Nanobody designs against a DUF1579 protein

A phenylalanine on one strand of the target, contacted by framework, CDR2 and CDR3 residues alike, marked the site where the starting nanobody sat. The target was a DUF1579 domain-containing protein from Alphaproteobacteria, possibly just one domain of it. All structures and rankings here came from prediction, with nothing measured at the bench.

Target sequence: MFEGEATCWNILGGVGSVEELRIPSRNFSGMGLRLLDMTTFVWSDFWVNAKSGVLTTPGQTGSFENGVGIFGADDMDGDKPIKVRGIWDQITPTSCRWSQAVSRDGGRTWDENWIMQWTRVS

Starting nanobody: QVQLVESGGGLVQAGGSLRLSCAASGYALDNYAFGWFRQAPGKEREGVAAMIWSSGRTLYADSVKGRFTISRDKGKNTVYLQMDSLKPEDTATYYCAAVNIVDFLTRGPHWGQGTQVTVSS

The two are predicted to dock like this:
């Protein structure tokens, strides 16, 4: 377990949202960029790691239903195709949970590999 | 959360007009973008028009520009789609949708149940 901080703000009149994530103990930082496609009402979630400066494209797409946000994309582990999934859940006005999972069997089973518990700084 | 109820669909001859309404209930509509989408049998749902509630900024599909107009009445919490110069290819079930653009953890989209528009030749 380790602590990090994020600063979030809306851009483009709400069509966009930016999150800067900082985890100094791991020498890790990056930016999440969320964009609403106004022609489909589907959100895309993009990431850039500070070490590379290269935005990950295509982003993960998804939506929120019943207080749960599910975002996903196809990706590669070396030359092997995988699926990646991010889930936002346990959402309250002051807290939420995000988890990331990978599937190596076309989405039949999922291995969680990153969990973040968020709380709003008072 | 936003609840959406569409109305105003029906049968109309080509060249005619219809006005669809989407009654929205919920809090803080200023936090939402609204859209009209349509789906014909055997086809994927496609976006028709969209609007940011607070600013009134709009976006239209190329196929409907100059014929369709999205608008709102803040006093009635209603979004409209005025459809003019209707063509048989406009025949579809029309859906109203809303997405929260301020609070990303409750973003939706939320969908209405749809209203049928049929344009005869």
């Amino acid at each position: 377990m380790f602590e990090g901080e994020a600063t979030c703000w809306n851009i483009l009149g709400g069509v966009g949202s930016v999150e800067e994530l900082r985890i100094p103990s791991r020498n890790f930082s990056g930016m999440g960029l969320r964009l609403l496609d106004m022609t489909t009402f589907v959100w895309s979630d993009f990431w850039v790691n500070a070490k590379s400066g290269v935005l990950t494209t295509p982003g993960q797409t998804g939506s929120f239903e019943n207080g749960v946000g599910i975002f996903g994309a196809d990706d590669m582990d070396g030359d092997k195709p995988i699926k990646v999934r991010g889930i936002w859940d346990q959402i309250t006005p002051t807290s939420c949970r995000w988890s990331q999972a990978v599937s190596r069997d076309g989405g039949r089973t999922w291995d969680e590999n990153w969990i973040m518990q968020w709380t709003r700084v008072s | 959360q936003v609840q959406l109820v569409e109305s105003g669909g029906g049968l109309v001859q080509a060249g005619g007009s219809l006005r669809l309404s989407c009654a929205a209930s919920g809090y803080a509509l200023d936090n939402y973008a609204f859209g009209w989408f349509r789906q014909a049998p055997g086809k994927e749902r496609e976006g028709v028009a969209a609007m940011i509630w607070s600013s009134g900024r709009t976006l239209y599909a190329d196929s409907v520009k100059g014929r369709f107009t999205i608008s709102r009445d803040k006093g009635k919490n209603t979004v409209y789609l005025q459809m003019d110069s209707l063509k048989p290819e406009d025949t579809a079930t029309y859906y109203c949708a809303a997405v929260n653009i301020v609070d990303f953890l409750t973003r939706g989209p939320h969908w209405g149940q749809g209203t049928q528009v049929t344009v005869s030749s």

Numbering runs sequentially along each chain, without an antibody scheme. The phenylalanine was target F41, met by binder F37, A50, A97, V99 and P109. Further along CDR3, binder F104 and L105 lay against target F64 and W88. Each design was made from the running best and compared with it.

1. F104R and G108E, both in CDR3, left the ranking about level. The arginine gave up the phenylalanine's contacts with target F64 and W88 for a salt bridge to target E19. The glutamate rested against target S63, but the glycine's backbone hydrogen bond to F64 was gone. Gains and losses may have cancelled, and the starting design stayed the running best.

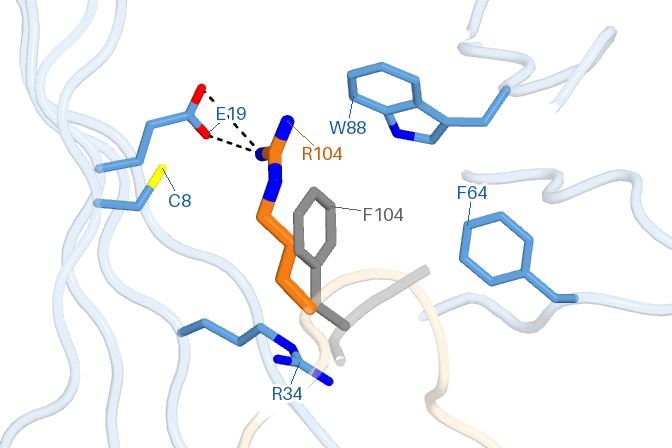
F104R with target C8, E19, R34, F64 and W88, showing the old side chain in gray, the new one in orange and target residues in blue. In every panel, a dashed line is a polar contact in that particular model; some don't hold up in repeat predictions, and the text doesn't count them.

2. With L105F and T106S in CDR3, the design ranked higher, and both changes were carried forward. The phenylalanine met the same hydrophobic target residues as the leucine (F64, W88, I91 and C96), perhaps covering them more fully. Position 106 had no consistent partner before or after. Binder R107 gained a salt bridge to target D45, though it also neared the positive R34, and the backbone bond from binder G108 was lost. Neither change could be credited alone.

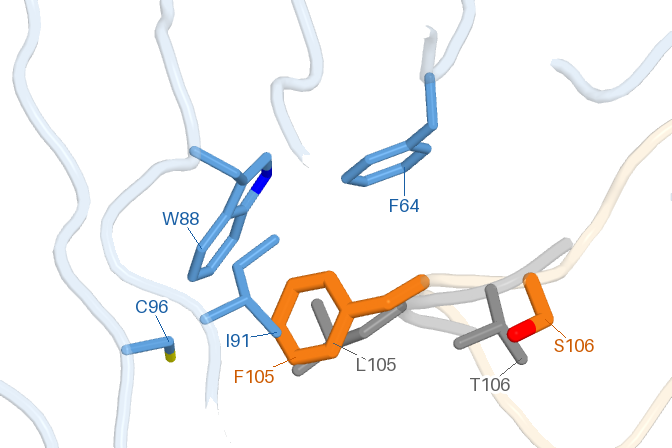
L105F and T106S with target F64, W88, I91 and C96.

3. G35I, in CDR1, ranked far lower. The glycine had only grazed target F41, and with isoleucine there the nanobody could not be placed with confidence. A branched side chain probably had no room beneath F41, or disturbed the nanobody's own packing.

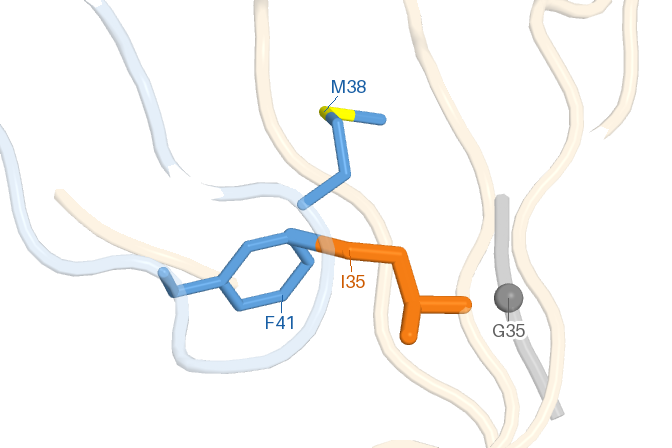
G35I with target M38 and F41.

4. Combining G35I with F104Y in CDR3 also ranked far lower. Binder F104 had been lying against target R34, F64 and W88, but no reliable pose emerged to show what a tyrosine did there. Since G35I alone had the same effect, this said little about the added hydroxyl.

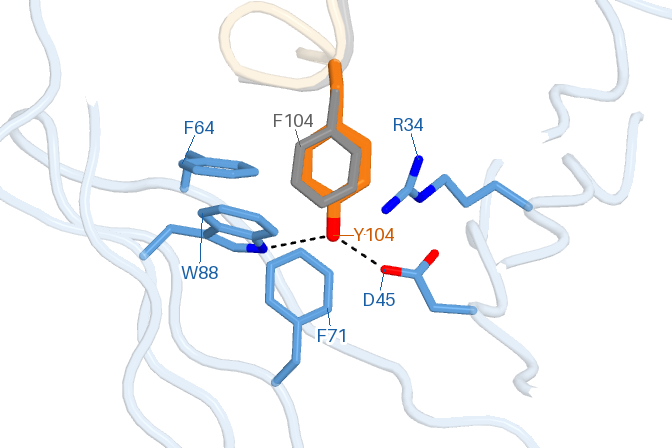
F104Y with target R34, D45, F64, F71 and W88.

5. F104H together with G108E ranked higher and became the running best. Position 104 left target R34, F64 and W88 for C8, W9 and S17, with the histidine hydrogen-bonding to S17. Where the glycine had no steady partner, the glutamate lay along target F64 and E65 and hydrogen-bonded to the backbone of N66 and G67. Backbone NH groups in such a loop are natural partners for a carboxylate.

The rest of CDR3 rearranged too: binder F105 moved from target F64 and W88 toward T94 and S95, and binder D103 formed a salt bridge with target R120. G108E had not made these backbone bonds alongside R104 in design 1, so its role seemed to depend on its neighbours.

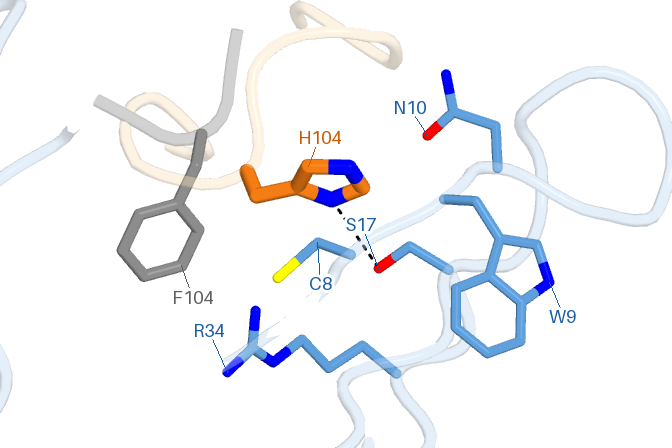
F104H with target C8, W9, N10, S17 and R34, the old binder laid onto the new pose.

6. The conservative CDR3 change R107K ranked lower. Lysine kept the contacts with target W43 and F64, the backbone hydrogen bond to W43 and the uneasy proximity to R34. It lost the salt bridge to D45 and the packing against R34. Positive charge alone was apparently not enough, and arginine's longer reach and flat guanidinium probably suited this aromatic surface better.

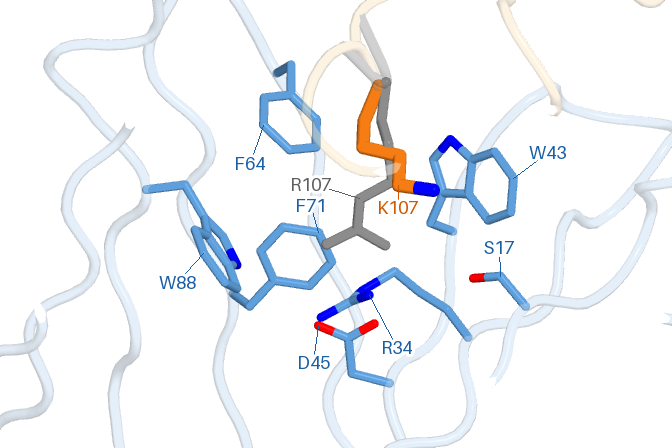
R107K with target S17, R34, W43, D45, F64, F71 and W88.

7. Restoring leucine with F105L gave a lower ranking. The phenylalanine had spanned target T94, S95, C96, W118 and R120, whereas leucine reached only T94 and C96. The patch seemed to need the breadth of a ring as well as hydrophobicity.

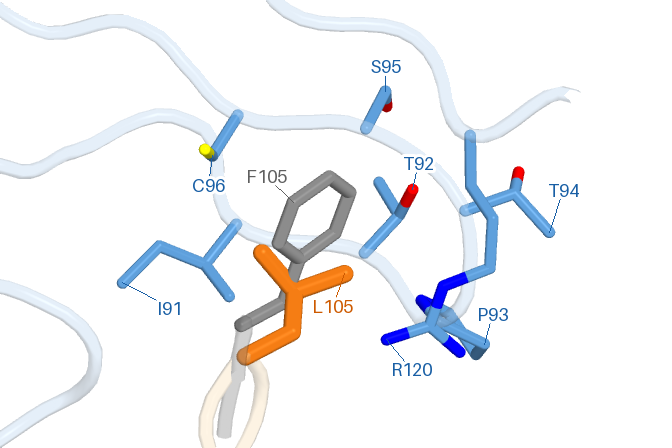
F105L with target I91, T92, P93, T94, S95, C96 and R120.

8. E108H dropped the design far down the ranking. Histidine still touched target F64 but lost the contact with E65 and the hydrogen bonds to the N66 and G67 backbone, while binder P109 came off target F41. As a lone change, this was good evidence that the carboxylate anchored this end of CDR3.

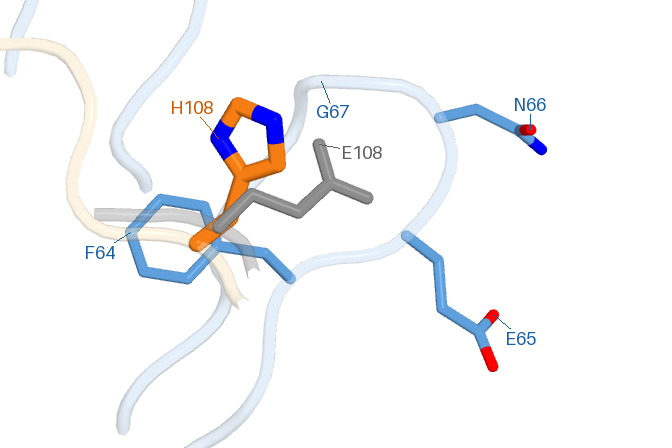
E108H with target F64, E65, N66 and G67.

9. The CDR3 pair V99F and P109D ranked far lower. The valine had nestled among target L36, F41 and W43, and the proline had rested on F41, but the variant had no dependable pose. The ring may have overfilled a snug space, or the aspartate may have sat badly near F41 and the acidic E65. The two effects could not be separated.

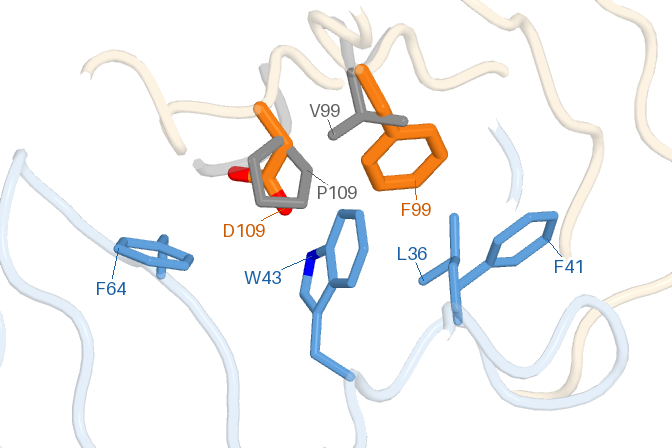
V99F and P109D with target L36, F41, W43 and F64.

10. A design carrying A33Q in CDR1 and F105K in CDR3 ranked far lower as well. The alanine had touched target M38, and the phenylalanine had covered the patch around C96 and W118. The new complex was too uncertain to read. Putting a positive charge beside target R120 in place of a ring was a plausible cause, though the bulkier glutamine could have contributed.

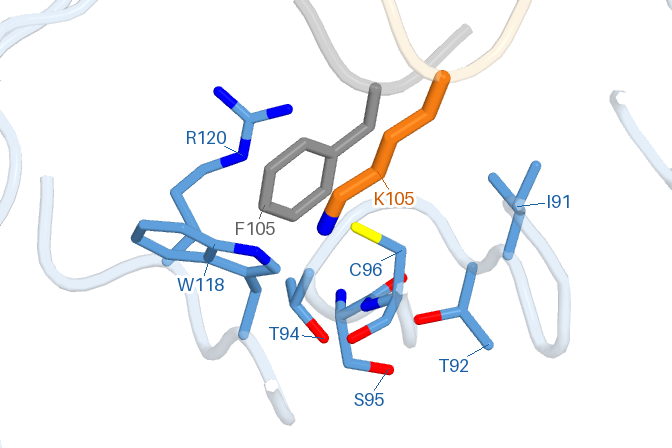
F105K with target I91, T92, T94, S95, C96, W118 and R120, the variant laid onto the earlier design's pose.

11. F105Y with R107L ranked far lower. Of the phenylalanine's partners, tyrosine kept only target C96, perhaps because its hydroxyl did not fit. Leucine retained the contacts with target R34, W43 and F64 and removed the like-charge pairing, but could not form the D45 salt bridge. Binder E108 also lost part of its hold on the target loop. New hydrogen bonds from binder V102 and H104 did not compensate.

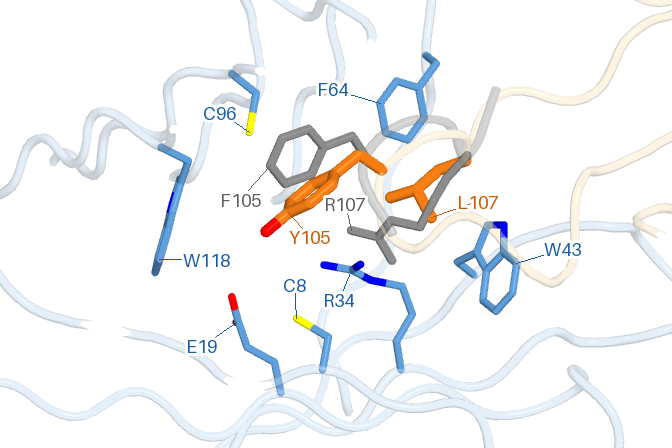
F105Y and R107L with target C8, E19, R34, W43, F64, C96 and W118.

12. Changing CDR2 and CDR3 at once, with I52F and E108Y, ranked far lower. The phenylalanine made firmer contact with target V15 and M38, which the isoleucine had only brushed. The tyrosine lay against target F64 and I91 without the glutamate's bonds to the loop backbone, and binder R107 lost its D45 salt bridge. The pattern at 108 echoed design 8, although I52F was never judged alone.

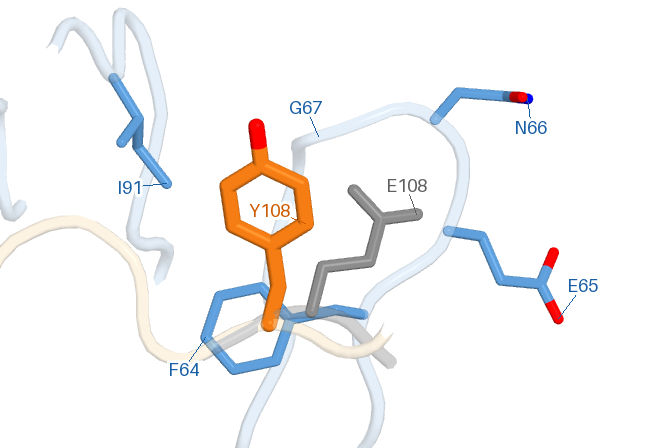
E108Y with target F64, E65, N66, G67 and I91.

13. G35S plus F105G ranked far lower. No trustworthy pose was found. Glycine at 105 removed the whole side chain that had covered target C96 and W118, and serine at 35 added bulk close to target F41. Either could have been responsible, so it remained open whether 35 tolerates even a small side chain.

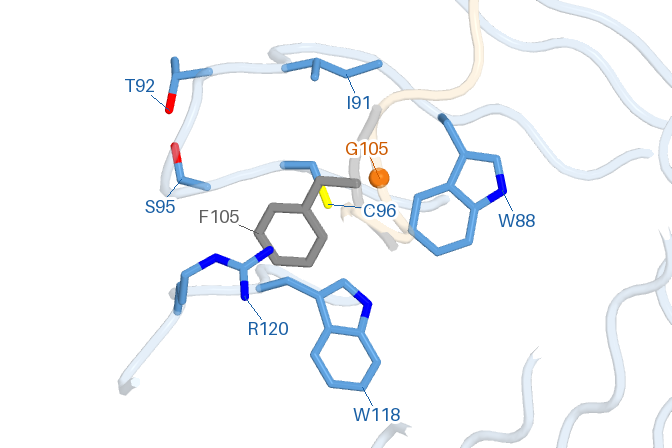
F105G with target W88, I91, T92, S95, C96, W118 and R120.

14. A97V, at the base of CDR3, ranked about the same and was not kept. Valine touched target F41 just as alanine had. Binder A50 regained contact with that ring while binder P109 lost it, suggesting that the extra bulk merely redistributed the packing.

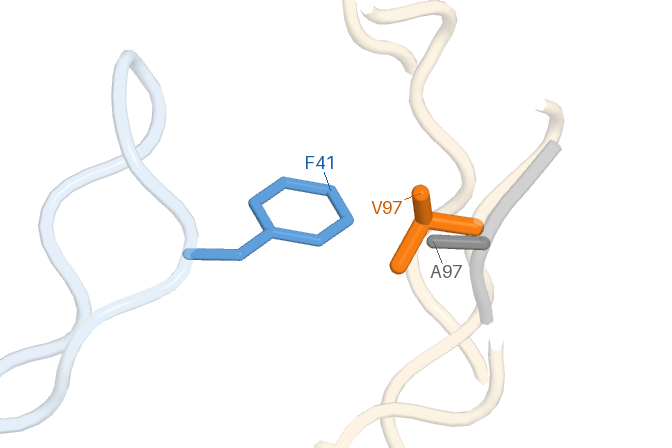
A97V with target F41.

15. P109R, near the end of CDR3, ranked higher and was kept. Proline had offered only contact with target F41. Arginine preserved that, hydrogen-bonded to the F41 backbone and to S63, and formed a salt bridge with E65. Unlike proline it also has a backbone NH, and a main-chain hydrogen bond to target F64 appeared. These gains presumably outweighed the loss of binder A33's contact with target M38 and of binder R107's backbone bond to W43.

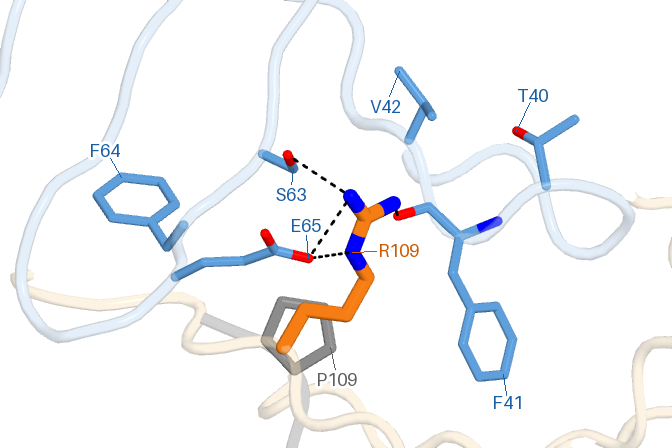
P109R with target T40, F41, V42, S63, F64 and E65.

Design 15 was the best overall, carrying F104H, L105F, T106S, G108E and P109R. It ranked far higher than the start and had a confidently predicted interface.

Final nanobody: QVQLVESGGGLVQAGGSLRLSCAASGYALDNYAFGWFRQAPGKEREGVAAMIWSSGRTLYADSVKGRFTISRDKGKNTVYLQMDSLKPEDTATYYCAAVNIVDHFSRERHWGQGTQVTVSS

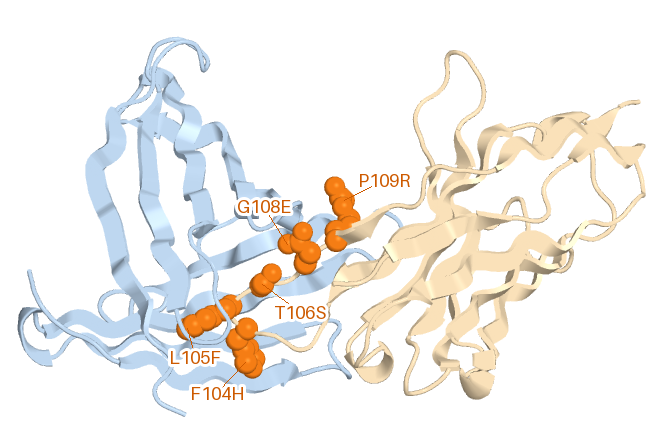
The whole final complex, with the target in pale blue, the binder in pale orange and side chains that differ from the start as orange spheres.

The predictions favor a binder that cradles target F41 with F37 and compact residues: glycine at 35, alanine at 50, alanine or valine at 97, and valine at 99. CDR3 carries most of the remaining interface. Position 105 does best as phenylalanine, spread over target C96 and W118. Glutamate at 108 holds the backbone of target N66 and G67, and arginine at 109 links F41 to S63, F64 and E65. Arginine is also preferred at 107, against target W43 and F64, although in the final model it bonded to N10 and S17 rather than D45. Binder D103 pairs with target R120, and H104 lies against C8, W9 and N10, though neither H104 nor S106 was tested alone.

For predicted binding, the things to avoid are isoleucine at 35, a smaller side chain at 105, lysine at 107 and a ring in place of the carboxylate at 108. Polar or charged residues at 105, phenylalanine at 99 and aspartate at 109 are also suspect, but they ranked lower only in company with other changes.